A binder for this bacterial DUF3024 domain-containing protein has to cover a chemically mixed surface. Aromatic and aliphatic side chains lie among charged groups and exposed backbone, spread over strands and loops, and any polar group that is buried needs a partner to replace the water it loses. All the structures and binding effects described here are predicted by computation, and none has been measured at the bench.

Target sequence: MALTEKQIQEIQVAGESFLQLRRPPEAIRSKLDLIYRIEGQNVLVYEVRPQWDDPAKITETPIAKTTFVQTQNVWKIYWMQADLKWHRYSPKHQVKSIKTFFEVVADDAFSCFFG

Starting binder sequence: SEYERLLRKIVELAMEGSKESRKERVKAIEELFKGGEDKEKAYKKLEKDFEKALKEFDISEEKKEKVLIRFKGAENNVLNPGKRRRRKILEEYQ

Co-folded model of the target and the binder:
């Protein structure tokens, strides 16, 4: 089931605010950047780098994911562990708003998302 | 053994939980994986052994969860190519 138009707008507002706070310095953005994407019921945060041997190609590495669970009206939070699989973010496994998800990722209290 | 020494150090540093101890945790984990052996086997063994060692501490389940997540965060920093590349880029910028 897809997200509503209102939910998409809330994600865009929160996601753009997150990017303004957390994008790397402009001087290095050609080497390291940050984006989010809305993918079905998911919102994902990716770390972005150009390919070292072809700067026209982009490598995107997922670092955080949240999934909207409509029946519970919550956003469940996941992170990518060393096995390259999504795992529940146990310090705060769900939040009530997409804004809070982006705040959790930005804060990165346990160095799970950014390292 | 060297493995057991490093494992004990990693557990102690995760128990401490400071910003400084995180850097030391990452270094100790890096030392475990310098050999270039089958990293998937070594990773699975390290996680199993860490959890086993953690269970022997007389601390709350809430604290064990925090210690475990600190370990997994440092482990991901060492083993995730993107995290290693991020560190290098940021170091070169400064």
């Amino acid at each position: 089931m897809a997200l509503t138009e209102k939910q998409i707008q809330e994600i865009q507002v929160a996601g753009e605010s997150f990017l303004q706070l957390r994008r790397p310095p402009e001087a290095i953005r050609s080497k390291l950047d940050l984006i989010y994407r809305i993918e079905g019921q998911n919102v994902l945060v990716y770390e972005v780098r150009p390919q070292w041997d072809d700067p026209a190609k982009i490598t995107e590495t997922p670092i955080a994911k949240t999934t909207f669970v409509q029946t519970q009206n919550v956003w469940k939070i996941y992170w990518m562990q060393a096995d390259l699989k999504w795992h529940r973010y146990s310090p705060k496994h769900q939040v009530k708003s997409i804004k809070t998800f982006f705040e959790v990722v930005a804060d990165d209290a346990f160095s799970c998302f950014f390292g | 053994s060297e493995y057991e020494r490093l494992l004990r150090k990693i557990v102690e540093l995760a128990m401490e939980g400071s910003k400084e101890s995180r850097k030391e945790r990452v270094k100790a984990i890096e030392e475990l994986f310098k050999g270039g052996e089958d990293k998937e086997k070594a990773y699975k063994k390290l996680e199993k052994d860490f959890e086993k060692a953690l269970k022997e501490f007389d601390i709350s389940e809430e604290k064990k969860e925090k210690v475990l997540i600190r370990f997994k965060g440092a482990e991901n920093n060492v083993l995730n190519p993107g995290k290693r590349r991020r560190r290098k880029i940021l170091e070169e910028y400064q």

The binder is a helical miniprotein of 94 residues. Its fourth helix lies along the target's W79 to A82 and reaches F110, its fifth meets the target's I28, L32, E47 and F114, and its second and third also touch the site. Each trial is compared with the parent sequence, meaning the best design so far.

Trial 1 makes the edit Y43→S in helix 3, where the tyrosine rests against the target's A82 and D83. Computed binding is essentially unchanged, and the parent sequence stays. The serine finds no steady partner, while the binder's K83 gains a hydrogen bond to the backbone of target C112. The ring appears dispensable in this setting.

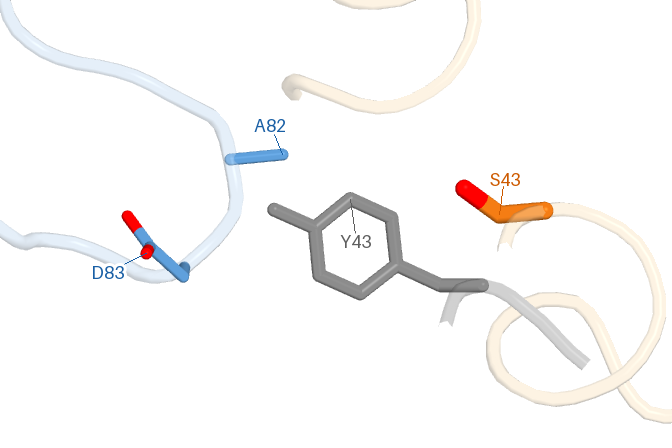
Y43→S beside target A82 and D83, with the old side chain in gray, the new one in orange and target residues in blue. Throughout, dashed lines are the polar contacts of just the one model drawn; the text goes by what most predictions agree on, which may be fewer bonds.

Trial 2 combines N80→W/K83→Y. The loop residue N80 only grazes target M80 and L84, whereas K83, in helix 5, hydrogen-bonds to the backbone of target F113 and lies against F114 and G115. Computed binding goes down sharply. The tryptophan reaches target T61, M80 and L84, and the tyrosine bonds to the backbone of C112 and F113, although binder R22 loses its bond to target G115. A lysine's positive charge may suit these backbone carbonyls better than a phenol does, but either edit could be responsible.

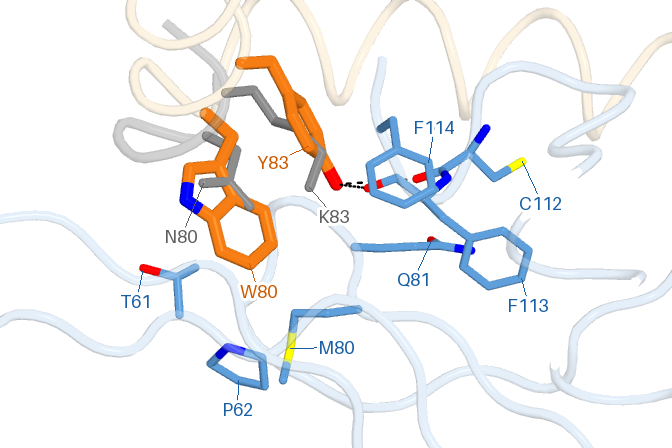
N80→W/K83→Y among target T61, M80, C112, F113 and F114.

In trial 3, K83→I/I89→M changes that lysine together with a helix 5 isoleucine that touches target K31 and L32. The pair is predicted to be severely damaging. Methionine keeps both neighbours, but I83 retains only target G115 and loses the backbone hydrogen bond. Suspicion therefore falls on position 83, where a short, branched hydrocarbon has neither the reach nor the polar tip of lysine.

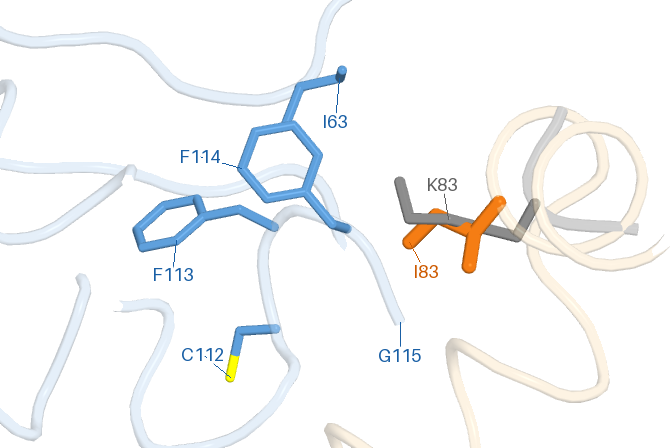
K83→I near target C112, F113, F114 and G115.

Trial 4 is N77→S/R86→F. N77 in helix 4 brushes target G115, and R86 in helix 5 forms a salt bridge with target E47 while leaning on F114. Computed binding goes down. The serine stays marginal, and the phenylalanine touches target L32 and E47 but cannot pair with the acid. Binder N76 also loses contact with target W79, as does binder K83 with F114. The missing salt bridge is a plausible cause.

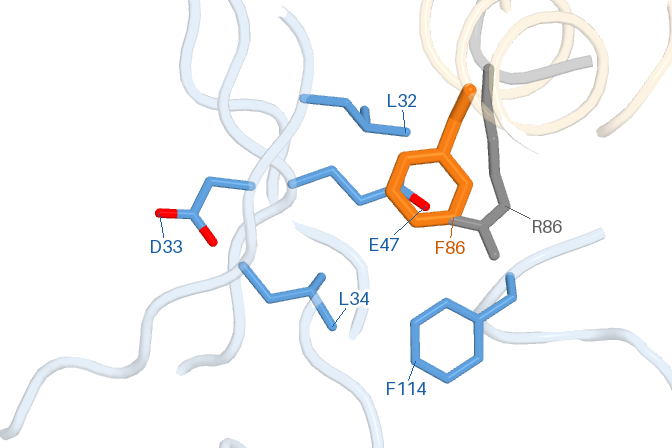
R86→F with target L32, E47 and F114.

Trial 5 replaces the same arginine, the partner of target E47, through R86→L alone. This is predicted to be damaging. Leucine fits against target L32, E47 and F114, yet the salt bridge is gone, and binder N76 and K83 lose the same contacts as in trial 4. Nonpolar contact apparently cannot stand in for the charge.

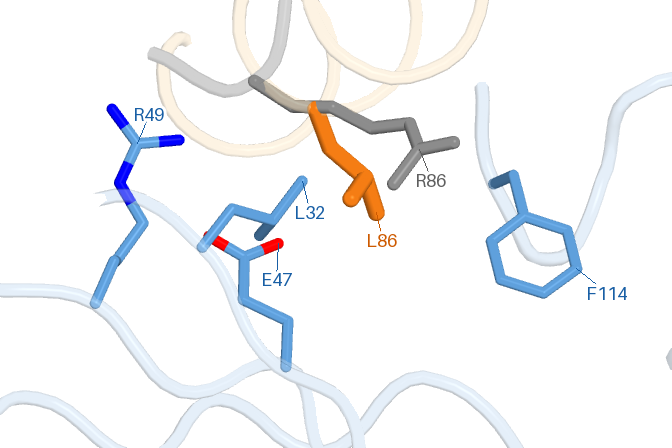
R86→L amid target L32, E47, R49 and F114.

Trial 6 moves to helix 2 with R22→Q. This binder arginine lies against target S111 and hydrogen-bonds both to it and to the backbone of G115. The edit is predicted to be tolerated, without any gain. Glutamine still touches S111 but makes neither bond, while binder K83 picks up the backbone of target C112. The arginine's bonds may be worth little more than bonds to water, or the new one may compensate.

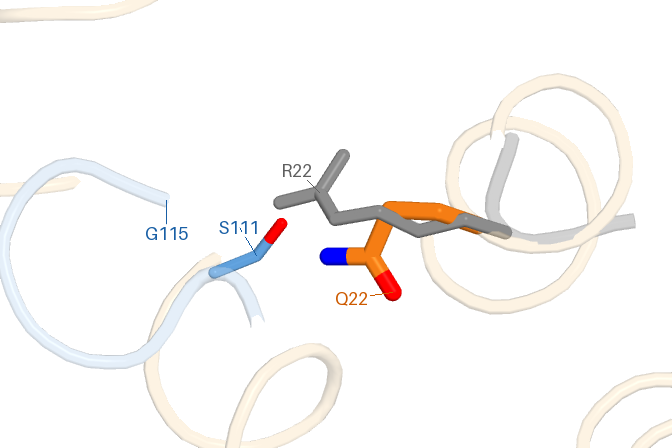
Binder R22→Q next to target S111 and G115.

Both edits of trial 7, E65→L/N77→T, lie in helix 4, where E65 hydrogen-bonds to target S90 and N77 skims G115. Computed binding holds level. Leucine has no lasting contact with the target, and threonine settles more closely on G115. Either both changes matter little or they offset each other.

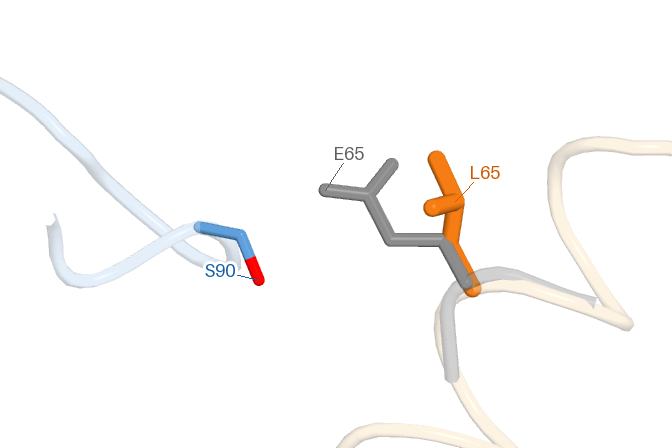
E65→L near target S90.

Trial 8, E65→Q, swaps the acid facing target S90 for its neutral amide. There is no appreciable change in computed binding. Glutamine does not hold on to S90, and binder R22 loses its bond to target G115, which suggests that neither interaction contributes much.

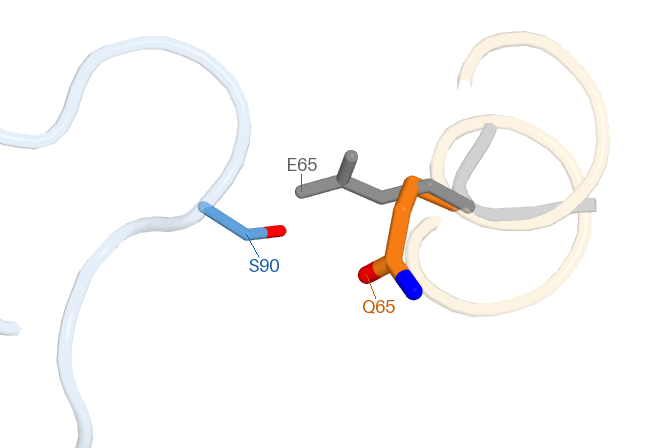
E65→Q with target S90.

Trial 9 introduces Y43→R/K72→E, altering the tyrosine on target A82 and D83 and a helix 4 lysine lying against W79. The combination is predicted to be tolerated, but it is not kept. R43 makes only glancing contact with D83, and E72 stays on W79. Binder E65 and L79 come away from target S90 and A82, respectively. Position 72 probably meets the indole through its methylene groups, which either charge can supply.

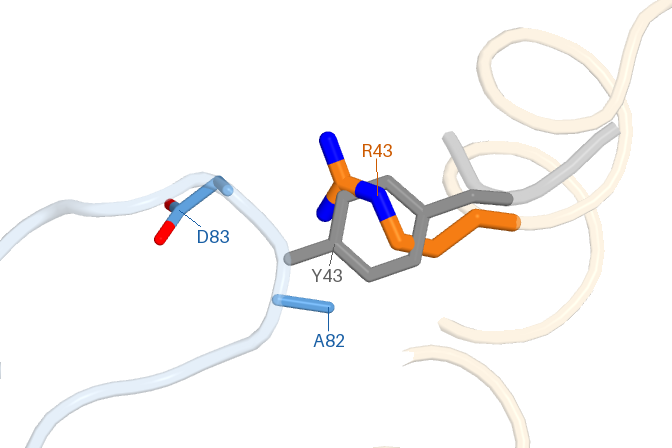
Y43→R alongside target A82 and D83.

In trial 10 the edits are G73→K/R86→E. G73 in helix 4 sits in light contact with target W79, F110, S111 and C112, and R86 holds the salt bridge to E47. Computed binding goes down steeply. The binder can no longer be placed reliably, so there are no new contacts to interpret. A lysine may not fit where glycine was, and a glutamate would be expected to repel E47, but the two effects cannot be separated.

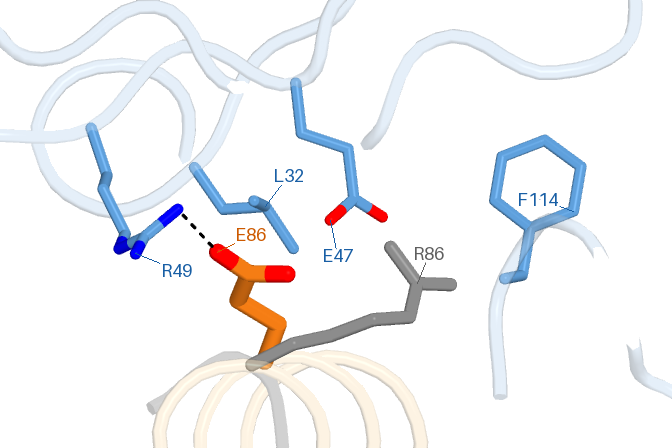
R86→E with target L32, E47, R49 and F114.

Trial 11 pairs R22→L/N76→T. Binder R22 bonds to target S111 and G115, while N76 in helix 4 lies against W79, Q81 and A82 and hydrogen-bonds to the backbone of M80 and A82. Computed binding stays about where it was. Leucine keeps only its contact with S111, and threonine keeps everything except the M80 bond. Binder K83 trades contact with target F114 for a bond to the C112 backbone. The asparagine's full set of hydrogen bonds seems unnecessary.

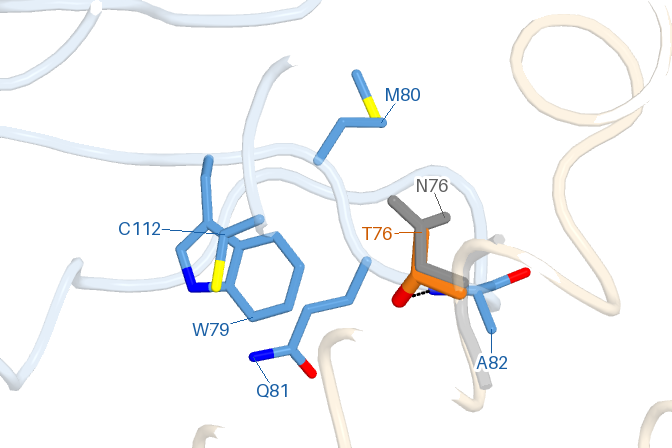
N76→T against target W79, M80, Q81 and A82.

Trial 12, I69→V, shortens a helix 4 side chain nestled among target W79, P91, F110 and C112. The edit is predicted to be tolerated. Valine retains P91 and F110 but no longer reaches W79 or C112, so partial coverage of this hydrophobic patch appears sufficient.

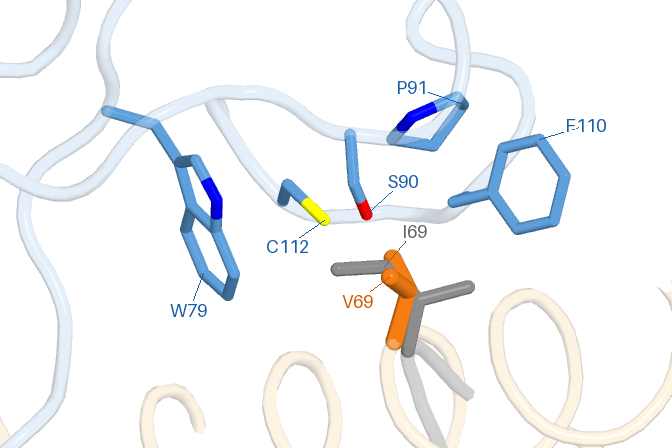
I69→V among target W79, P91, F110 and C112.

Trial 13 makes K66→R, one turn earlier in the helix, where the lysine lies on target F110. Computed binding is much the same. Arginine rests on the same ring, presumably because both residues offer a long chain ending in a positive charge. The starting design is still the parent sequence.

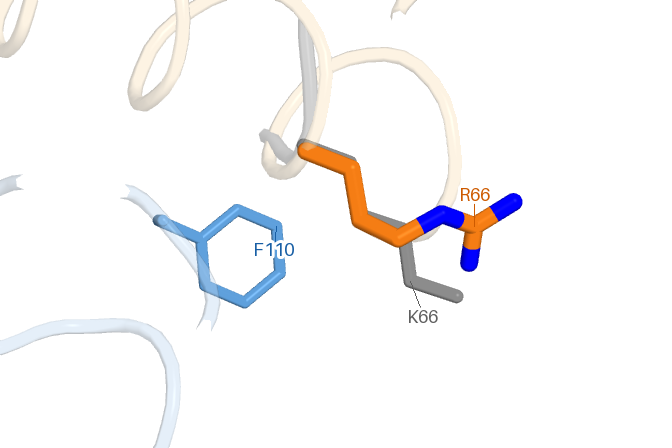
K66→R beside target F110.

With E65→L/K83→E, trial 14 changes the binder's hydrogen-bond partners for target S90 and the F113 backbone. The result is a large drop in computed binding. Leucine again has no steady contact, and E83 only skirts target C112, F113 and G115. Since E65→L is tolerated in trial 7, the charge reversal is the likelier cause. A carboxylate cannot donate hydrogen bonds to backbone carbonyls, and it points negative charge at them.

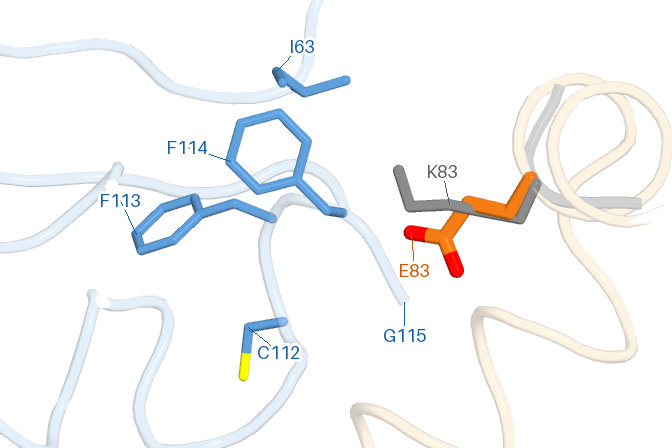
K83→E near target C112, F113, F114 and G115.

Trial 15 is N76→A, which removes the amide that bonds to the backbone of target M80 and A82 and lies against W79 and Q81. Computed binding goes up, and this design becomes the parent sequence. Alanine touches only Q81, but its surroundings rearrange. Binder E75 now meets target A82, and binder N80 meets L84. Binder K83 leaves target F113 and F114 to bond to the M80 backbone, while binder E65 loses its packing against S90. The small, helix-favoring residue may let the binder settle differently and free the M80 backbone for the lysine. Threonine, being larger and branched, perhaps does not allow this.

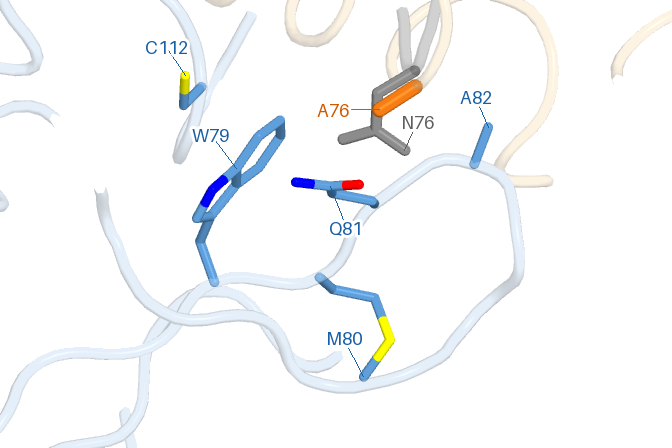
N76→A facing target W79, M80, Q81 and A82.

Trial 16 applies G82→Q to a helix 5 glycine that just reaches target T61. It is predicted to be tolerated and is not carried forward. Glutamine makes fuller contact with T61, but binder K83 loses its bond to the target's M80 backbone, so a gain and a loss may cancel.

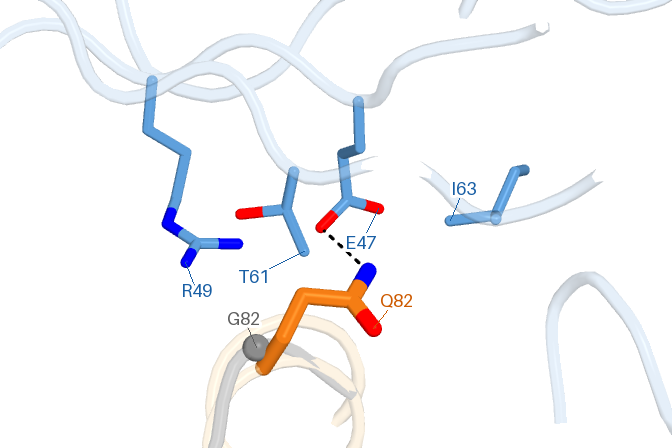
G82→Q with target E47, R49, T61 and I63.

Trial 17 brings together Y43→R/G82→A, at the tyrosine on target A82 and D83 and the glycine near T61. The pair is predicted to be advantageous, and both edits join N76→A in the parent sequence. Arginine now lies against target A82 and D83, and the new alanine rests on T61. A positive charge should suit the neighbourhood of D83, although no salt bridge is seen, and alanine may steady helix 5 while adding a compact contact. Neither edit is tested alone, and Y43→R gives no gain in the different setting of trial 9, so the credit belongs to the pair.

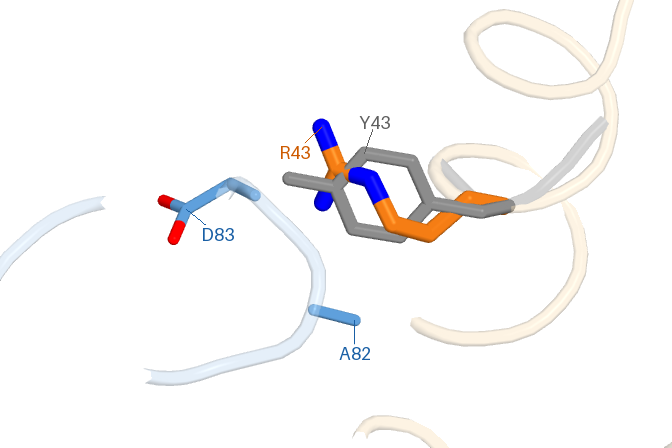
Y43→R next to target A82 and D83.

In trial 18, R43→W replaces that arginine on target A82 and D83. Computed binding goes down by a wide margin. Tryptophan touches the same two residues, but binder N80 loses target L84 and binder K83 loses the M80 backbone. Loss of charge alone is an unconvincing explanation, because tyrosine and serine both serve here earlier. More likely the bulky indole shifts the binder enough to undo contacts that arrived with N76→A.

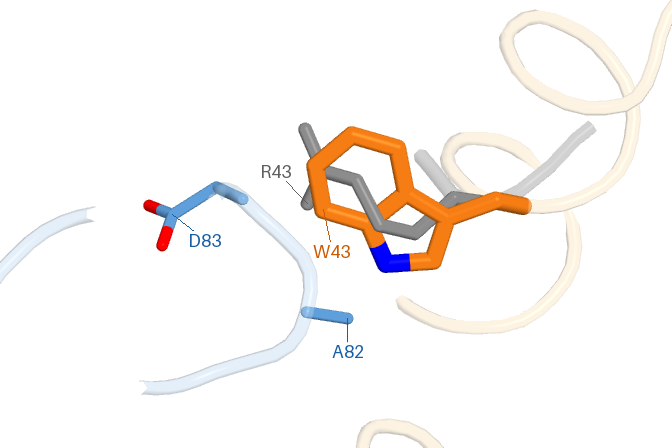
R43→W beside target A82 and D83.

Trial 19 makes R22→H/K39→L. In this parent sequence, binder R22 touches and hydrogen-bonds to target S111, while K39 in helix 3 has no regular partner on the target. Computed binding is effectively unchanged, and neither edit is kept. Histidine stays against S111 without the bond, and leucine remains off the interface. As with glutamine and leucine at position 22, the hydrogen bond seems optional.

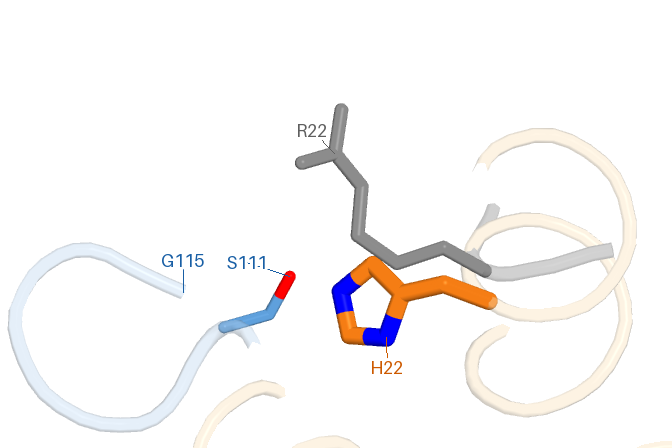
Binder R22→H near target S111 and G115.

The best design overall comes from trial 17 and carries Y43→R/N76→A/G82→A. Its computed binding is far above that of the starting design, and its interface is predicted with confidence.

Final binder sequence: SEYERLLRKIVELAMEGSKESRKERVKAIEELFKGGEDKEKARKKLEKDFEKALKEFDISEEKKEKVLIRFKGAEANVLNPAKRRRRKILEEYQ

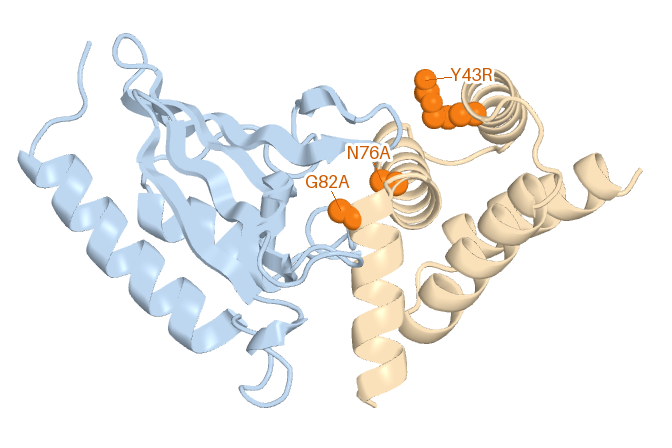
The whole final complex, with the target in pale blue, the binder in pale orange and side chains that differ from the start as orange spheres.

For this target, the predictions favor two long, positively charged side chains on helix 5. Binder R86 pairs with target E47, and every design that replaces it fares worse. Binder K83 bonds to the target's backbone, at M80 and C112 in the final complex. Designs with tyrosine, isoleucine or glutamate there all show large predicted losses, although each carries a second edit.

Around those charges the modelled interface is largely built from side-chain packing. Binder K66, I69 and K72 cover the target's W79 and F110 patch, where arginine, valine and glutamate, respectively, are tolerated. Binder I89, L90 and Y93 cover target L32, I28 and P25, though L90 and Y93 are untested. Positions 22 and 65 accept varied side chains, and their hydrogen bonds appear expendable.

The predictions also favor alanine at binder position 76, even at the cost of hydrogen bonds, and alanine at 82 together with arginine at 43. They argue against tryptophan at 43, against removing or reversing the charges at 83 and 86 and, less certainly, against a long side chain in place of the binder's G73.